# Design review: a nanobody against a Gemella FeS cluster biogenesis domain-containing protein

Target sequence: MKFTFTDSAIEYILKQINKFDEITYDIIIDYADGNSPYNENISGCHCQVYDKYRVLIVSKNDVNIKWSKYDKQVESNLGSVYFPSYYDMMFDKNNVFDYKDFTLNLKSEAGIIADQVQLIIKL

Starting nanobody: QVQLVESGGGMVQPGGSLRLSCAASGFTFRVYIMSWVRRAPGKGPEWVSDINASSKKKLYADSVKGRFTISRDNAKNTLYLQMNSLKPEDTALYYCVKLLGLKIDPGSSWGQGTQVTVSS

Computed backbone of the complex, before any changes:
């Protein structure tokens, strides 16, 4: 499994990170479905669970992250990515994040996987 | 295409000073975290210092704290390392590195390096 970010996706993500004047962070890629290891802003009501692919930029020492659930490391051109193996079936072999039309999206050789990827920054 | 060209290395006596420069091109320099990494003879790479895009955050290896100062000029796409109170242990090939994350990995872009030799 491989993750790639286009130049436009990288510059978009870094522009958001630079607002926080931080130098140390971790990258997480997952899928939010109410059972994900990190559930920011999800109520206990299942009627409001919003299914999205996510890119999370988090502090290395963030105590609110259940790091044992992010059990896989995958290399990317944005750096090493933490990934929950539980969601292996939600991704393809070669996954590309792109920034286009004011949205972050995810695609593979098979086509568009998600047309809106949520970027979460907790720095 | 990403290009990083280091300069300013040379031979200097212990206690001396050098200023390294790194000319960057082929990417939007001002948004990236930049790093200096060194490789001493017969050793693996050693991280020296990081600087964030705004220059407000700077990190140093314990071995160089108080002696080395990292800086950048985003208008000139240039990274700097001011090295003072140089020691023989600072002898190494010094690389300018464009980081994507905090990890020096195959996805990082490296320059060719500039040699620093500290000997009496």
């Amino acid at each position: 499994m491989k993750f790639t970010f286009t130049d436009s996706a990288i510059e978009y993500i870094l522009k958001q990170i630079n607002k926080f004047d931080e130098i140390t962070y971790d990258i997480i890629i997952d899928y939010a479905d109410g059972n994900s290891p990190y559930n920011e802003n999800i109520s206990g009501c299942h009627c409001q669970v919003y299914d999205k692919y996510r890119v999370l930029i988090v502090s290395k020492n963030d105590v609110n992250i259940k790091w044992s659930k992010y059990d896989k490391q995958v290399e990317s051109n944005l750096g090493s990515v933490y990934f929950p193996s539980y969601y292996d079936m939600m991704f393809d072999k070669n996954n590309v994040f792109d920034y286009k039309d004011f949205t972050l999206n995810l695609k593979s050789e098979a086509g568009i996987i998600a047309d809106q990827v949520q970027l979460i920054i907790k720095l | 295409q990403v290009q990083l060209v280091e300069s300013g290395g040379g031979m200097v006596q212990p206690g001396g000073s050098l200023r390294l420069s790194c000319a960057a091109s082929g990417f939007t320099f001002r948004v990236y975290i930049m790093s200096w990494v060194r490789r001493a003879p017969g050793k693996g790479p050693e991280w020296v210092s990081d600087i964030n895009a705004s220059s407000k955050k700077k990190l140093y290896a314990d071995s160089v704290k108080g002696r080395f100062t990292i800086s950048r000029d985003n208008a000139k796409n240039t990274l700097y390392l001011q090295m003072n109170s140089l020691k023989p242990e600072d002898t190494a090939l010094y690389y300018c590195v464009k980081l994507l994350g905090l990890k020096i990995d195959p996805g990082s872009s490296w320059g060719q390096g500039t040699q620093v030799t500290v000997s009496s």

The target site combined a helical face (I10, E11, L14, K15, N18), a loop running from D21 to Y25, and the stretch around N77 and L78. In the starting model, the binder's CDR1 lay against the helix, CDR2 gathered around target I23, and CDR3 reached from target Y25 and K60 to L78. Numbering is sequential along each chain and follows no antibody scheme. All structures and binding effects here were computed, not measured.

## CDR3 and CDR2 along the target loops

In the first trial, L100E yielded a binder predicted to be looser than the start. Binder L100 had rested against target N77 and L78, and the variant could not be placed reliably. A carboxylate probably paid too much to shed water beside a leucine.

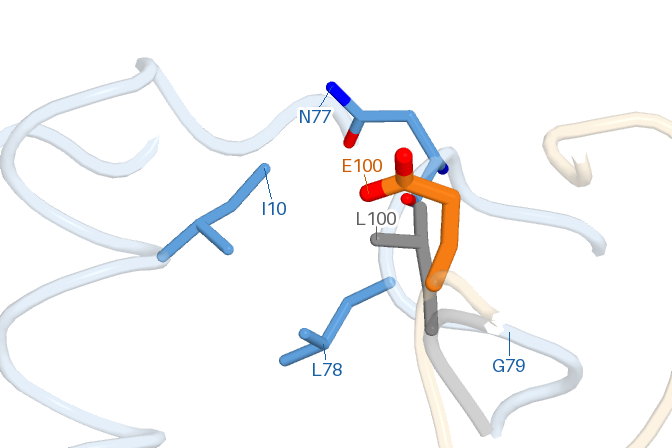
L100E laid onto the earlier pose, with the old side chain gray, the new one orange, and target I10, N77, L78 and G79 blue. In every panel, a dashed line is a polar contact in that particular model; some don't hold up in repeat predictions, and the text doesn't count them.

For L102I, the predicted binding was weakened. Binder L102 had lain against target T24, Y25 and K60, while the isoleucine variant had no dependable pose. Branching next to the backbone may have suited this part of CDR3 poorly.

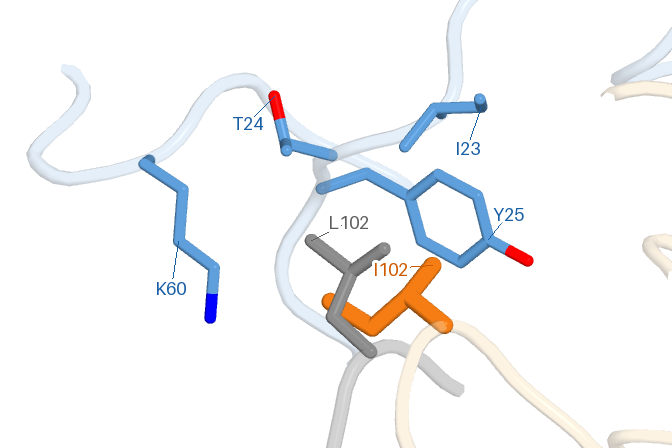
L102I beside target I23, T24, Y25 and K60.

Carrying N52D, the binder was expected to attach less firmly. Binder N52 had contacted target I23, and the new arrangement was uncertain. Aspartate kept the size but replaced the amide with a negative charge, plausibly unwelcome near target D21 and E22.

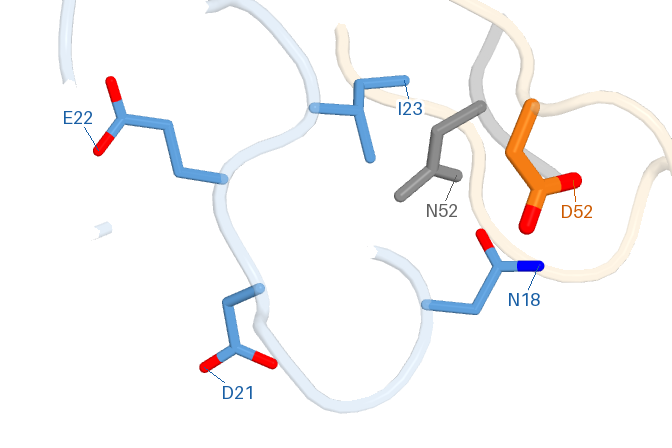
N52D with target N18, D21, E22 and I23.

K103S gave a looser binder in the prediction. Binder K103 had formed a salt bridge with target E75, which a short, neutral serine could not reproduce. That loss was a likely cause, though no trustworthy pose confirmed it.

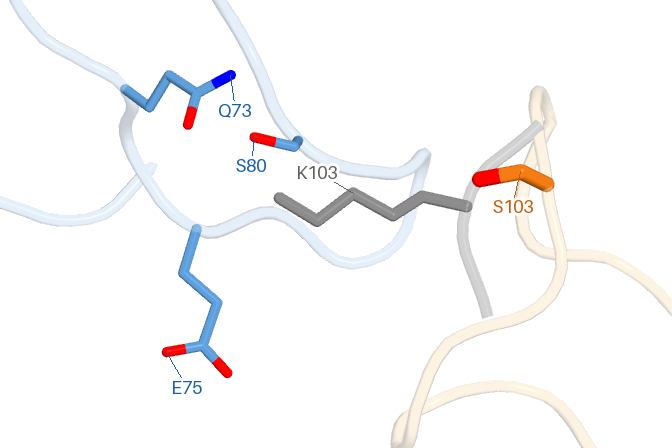
K103S near target Q73, E75 and S80.

For A53V, the computed call was weaker binding. Binder A53 had only grazed target N18, so valine may have crowded the spot, but its placement was unresolved. The starting design remained the current lead.

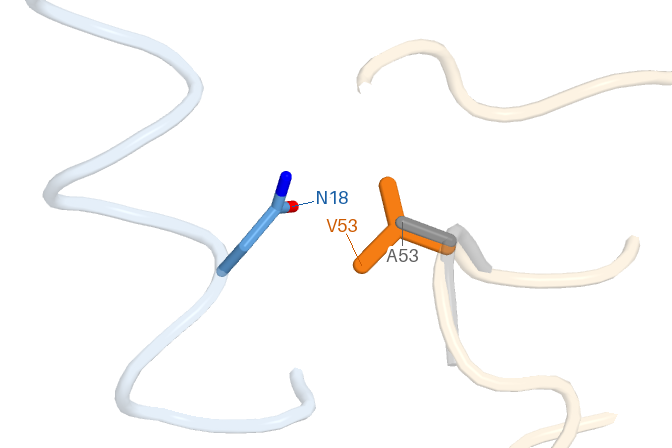
A53V laid onto the earlier pose, beside target N18.

With L102G, the binder was predicted to attach more firmly, and this variant became the current lead. The leucine's packing against target T24, Y25 and K60 gave way to glancing contact with I23 and T24. The contacts did not explain the gain, although glycine's flexibility may have let the loop settle more comfortably.

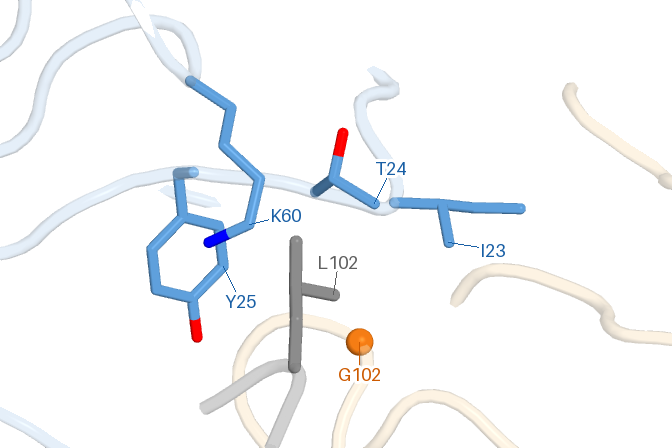
L102G with target I23, T24, Y25 and K60.

## CDR1 and CDR2 at the helix and acidic loop

Y32F and I51E, applied together, yielded a looser predicted binder than the current lead. Binder Y32 had leaned on target L14, and F32 reached both I10 and L14. Binder I51 had brushed target I23, whereas E51 made no lasting contact, and the salt bridge from binder K56 to target D21 disappeared. Neither mutation could be blamed separately.

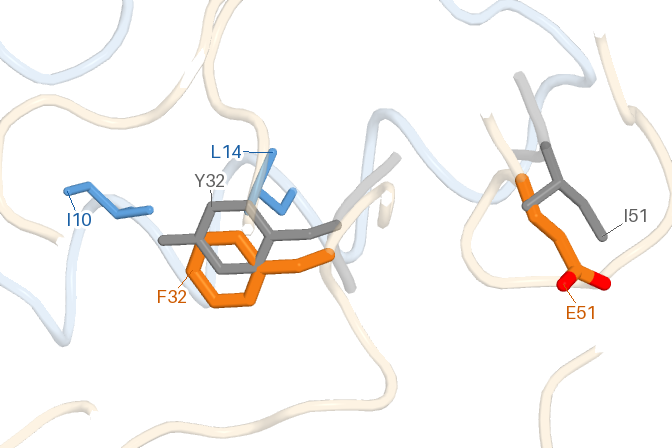
Y32F and I51E, with target I10 and L14.

For N52K, predicted binding was greatly weakened. The asparagine had sat against target I23, and the lysine variant found no convincing pose. A positive charge might have complemented the acidic loop, so the result suggested that fit mattered more here.

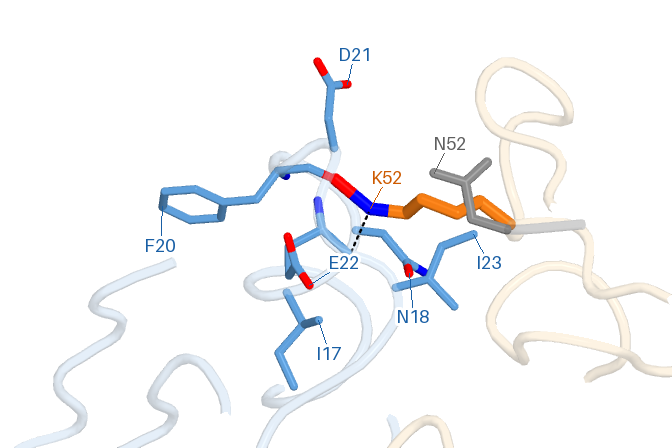
N52K among target I17, N18, F20, D21, E22 and I23.

Carrying K57E, the binder was expected to hold far less firmly. In the current lead, binder K57 paired with target E22 and lay against I23. The variant's geometry was uncertain, but reversing the charge probably turned a salt bridge into repulsion.

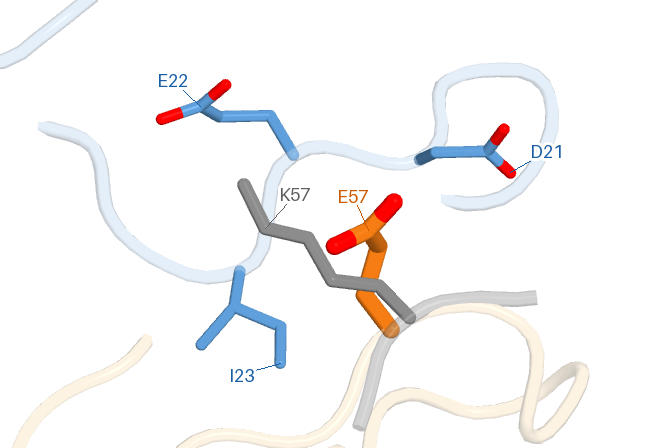
K57E beside target D21, E22 and I23.

R30S yielded a tighter modelled binder and joined L102G in the current lead. Binder R30 had stood close to target K15, another positive charge, while serine made no persistent target contact. Relief of that repulsion was the likely benefit. Elsewhere, binder L100 gained packing against target N77, and binder T28 lost its packing against target E11.

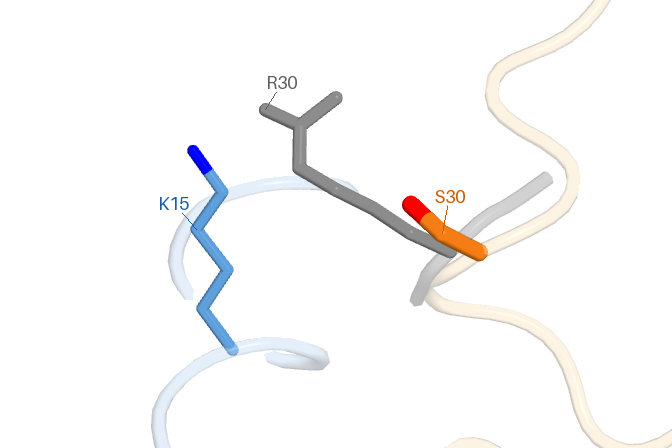
R30S with target K15.

For N52R, the computed call was much weaker binding than the current lead. Where asparagine had nestled against target I23, arginine gave no reliable arrangement. As with lysine, a long charged side chain seemed hard to accommodate.

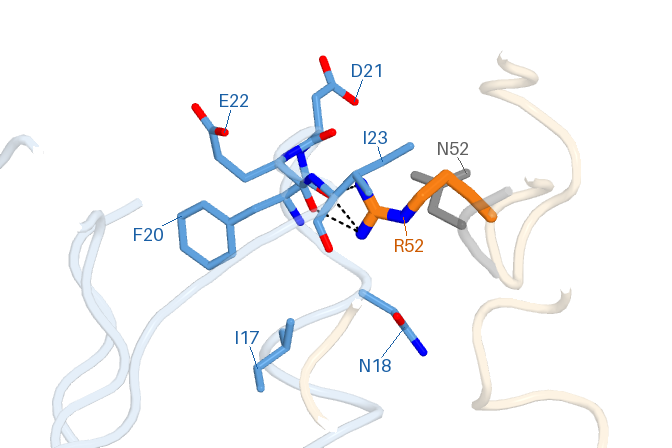
N52R among target I17, N18, F20, D21, E22 and I23.

With N52Q, the binder was predicted to attach far less firmly. The model could not establish whether the contact with target I23 survived. Glutamine kept the neutral amide and added only a methylene, so the substitutions at binder position 52 together implied a need for both asparagine's reach and its chemistry.

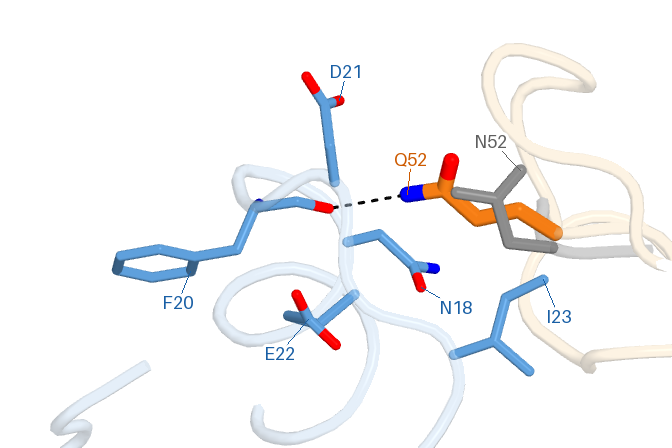
N52Q near target N18, F20, D21, E22 and I23.

## CDR3 around target Y25 and L78

L100V and G102W together yielded a tighter predicted binder, and both entered the current lead. Binder L100 had contacted target N77 and L78, whereas V100 sat against the nonpolar pair I10 and L78. Binder G102 had scarcely reached target I23, but W102 spread across I23, T24, Y25 and K60 and hydrogen-bonded to the Y25 backbone.

Binder N52 also gained a hydrogen bond to the backbone of target D21, while binder V31 and D50 lost their packing against target L14 and I23, respectively. The indole's broad face and hydrogen-bond donor offered a plausible explanation, but the trial did not separate the two mutations.

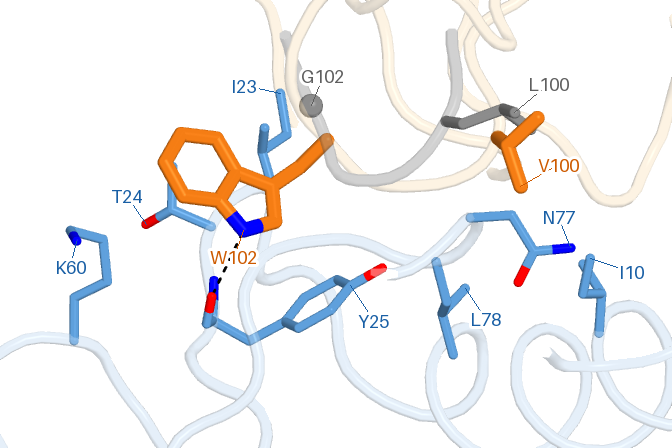
L100V and G102W, with the old binder laid onto the new pose, among target I10, I23, T24, Y25, K60, N77 and L78.

For G107Y, predicted binding improved, and the mutation was kept in the current lead. Binder G107 had made no consistent contact, whereas tyrosine lay against target S76 and N77. Its ring probably extended the interface over surface that glycine could not reach.

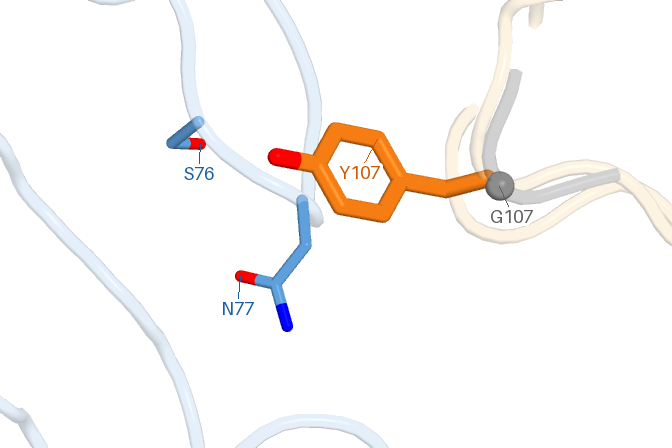
G107Y beside target S76 and N77.

Carrying G101W, the binder was expected to attach less firmly, and the current lead stood. Binder G101 had only skimmed target Y25 and L78, while tryptophan pressed against Y25, I27, L78, G79 and S80. However, binder N52 lost its hydrogen bond to the target D21 backbone. The added bulk may have shifted the binder, gaining local contact at the expense of CDR2.

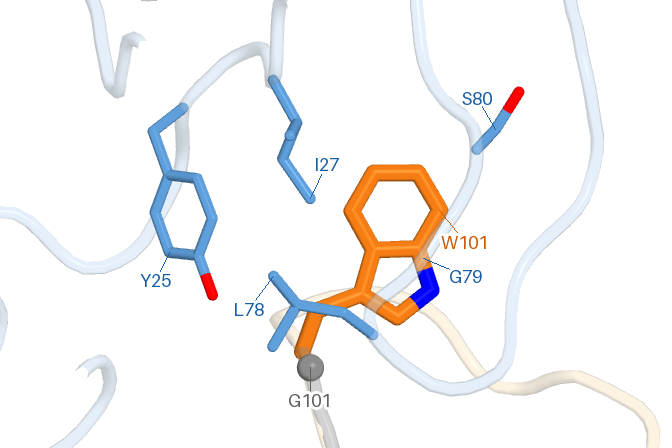
G101W with target Y25, I27, L78, G79 and S80.

## The whole interface

The best design carried R30S, L100V, L102W (by way of glycine) and G107Y. It was predicted to bind far better than the start, and its interface was modelled with confidence.

Final nanobody: QVQLVESGGGMVQPGGSLRLSCAASGFTFSVYIMSWVRRAPGKGPEWVSDINASSKKKLYADSVKGRFTISRDNAKNTLYLQMNSLKPEDTALYYCVKLVGWKIDPYSSWGQGTQVTVSS

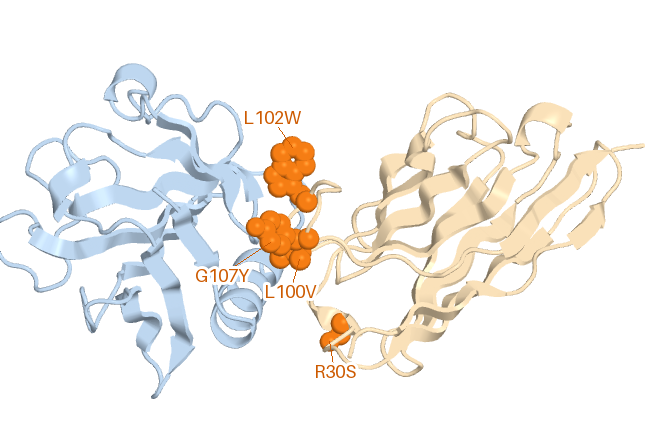
The final complex, with the target pale blue, the binder pale orange, and side chains that differ from the start as orange spheres.

In CDR3, the predictions favored a compact nonpolar residue at 100 against target I10 and L78, together with tryptophan at 102 across target I23 to Y25 and K60. They also favored tyrosine at 107 over target S76 and N77, glycine over tryptophan at 101, and, in the starting design, lysine over serine at 103.

In CDR2, they favored asparagine at 52, a small side chain at 53 and a positive one at 57. Binder I33, N52, K57 and L59 enclosed target I23. Along the helix, binder T28 hydrogen-bonded to target E11, the binder V31 backbone did the same to target N18, and binder Y32 covered target I10 and L14, though none of these helix contacts was tested alone. A small neutral residue was preferred at binder position 30.

The predictions disfavored acidic residues at binder positions 52, 57 and 100, a positive charge near target K15, longer side chains at 52, and branching next to the backbone at 53 or 102.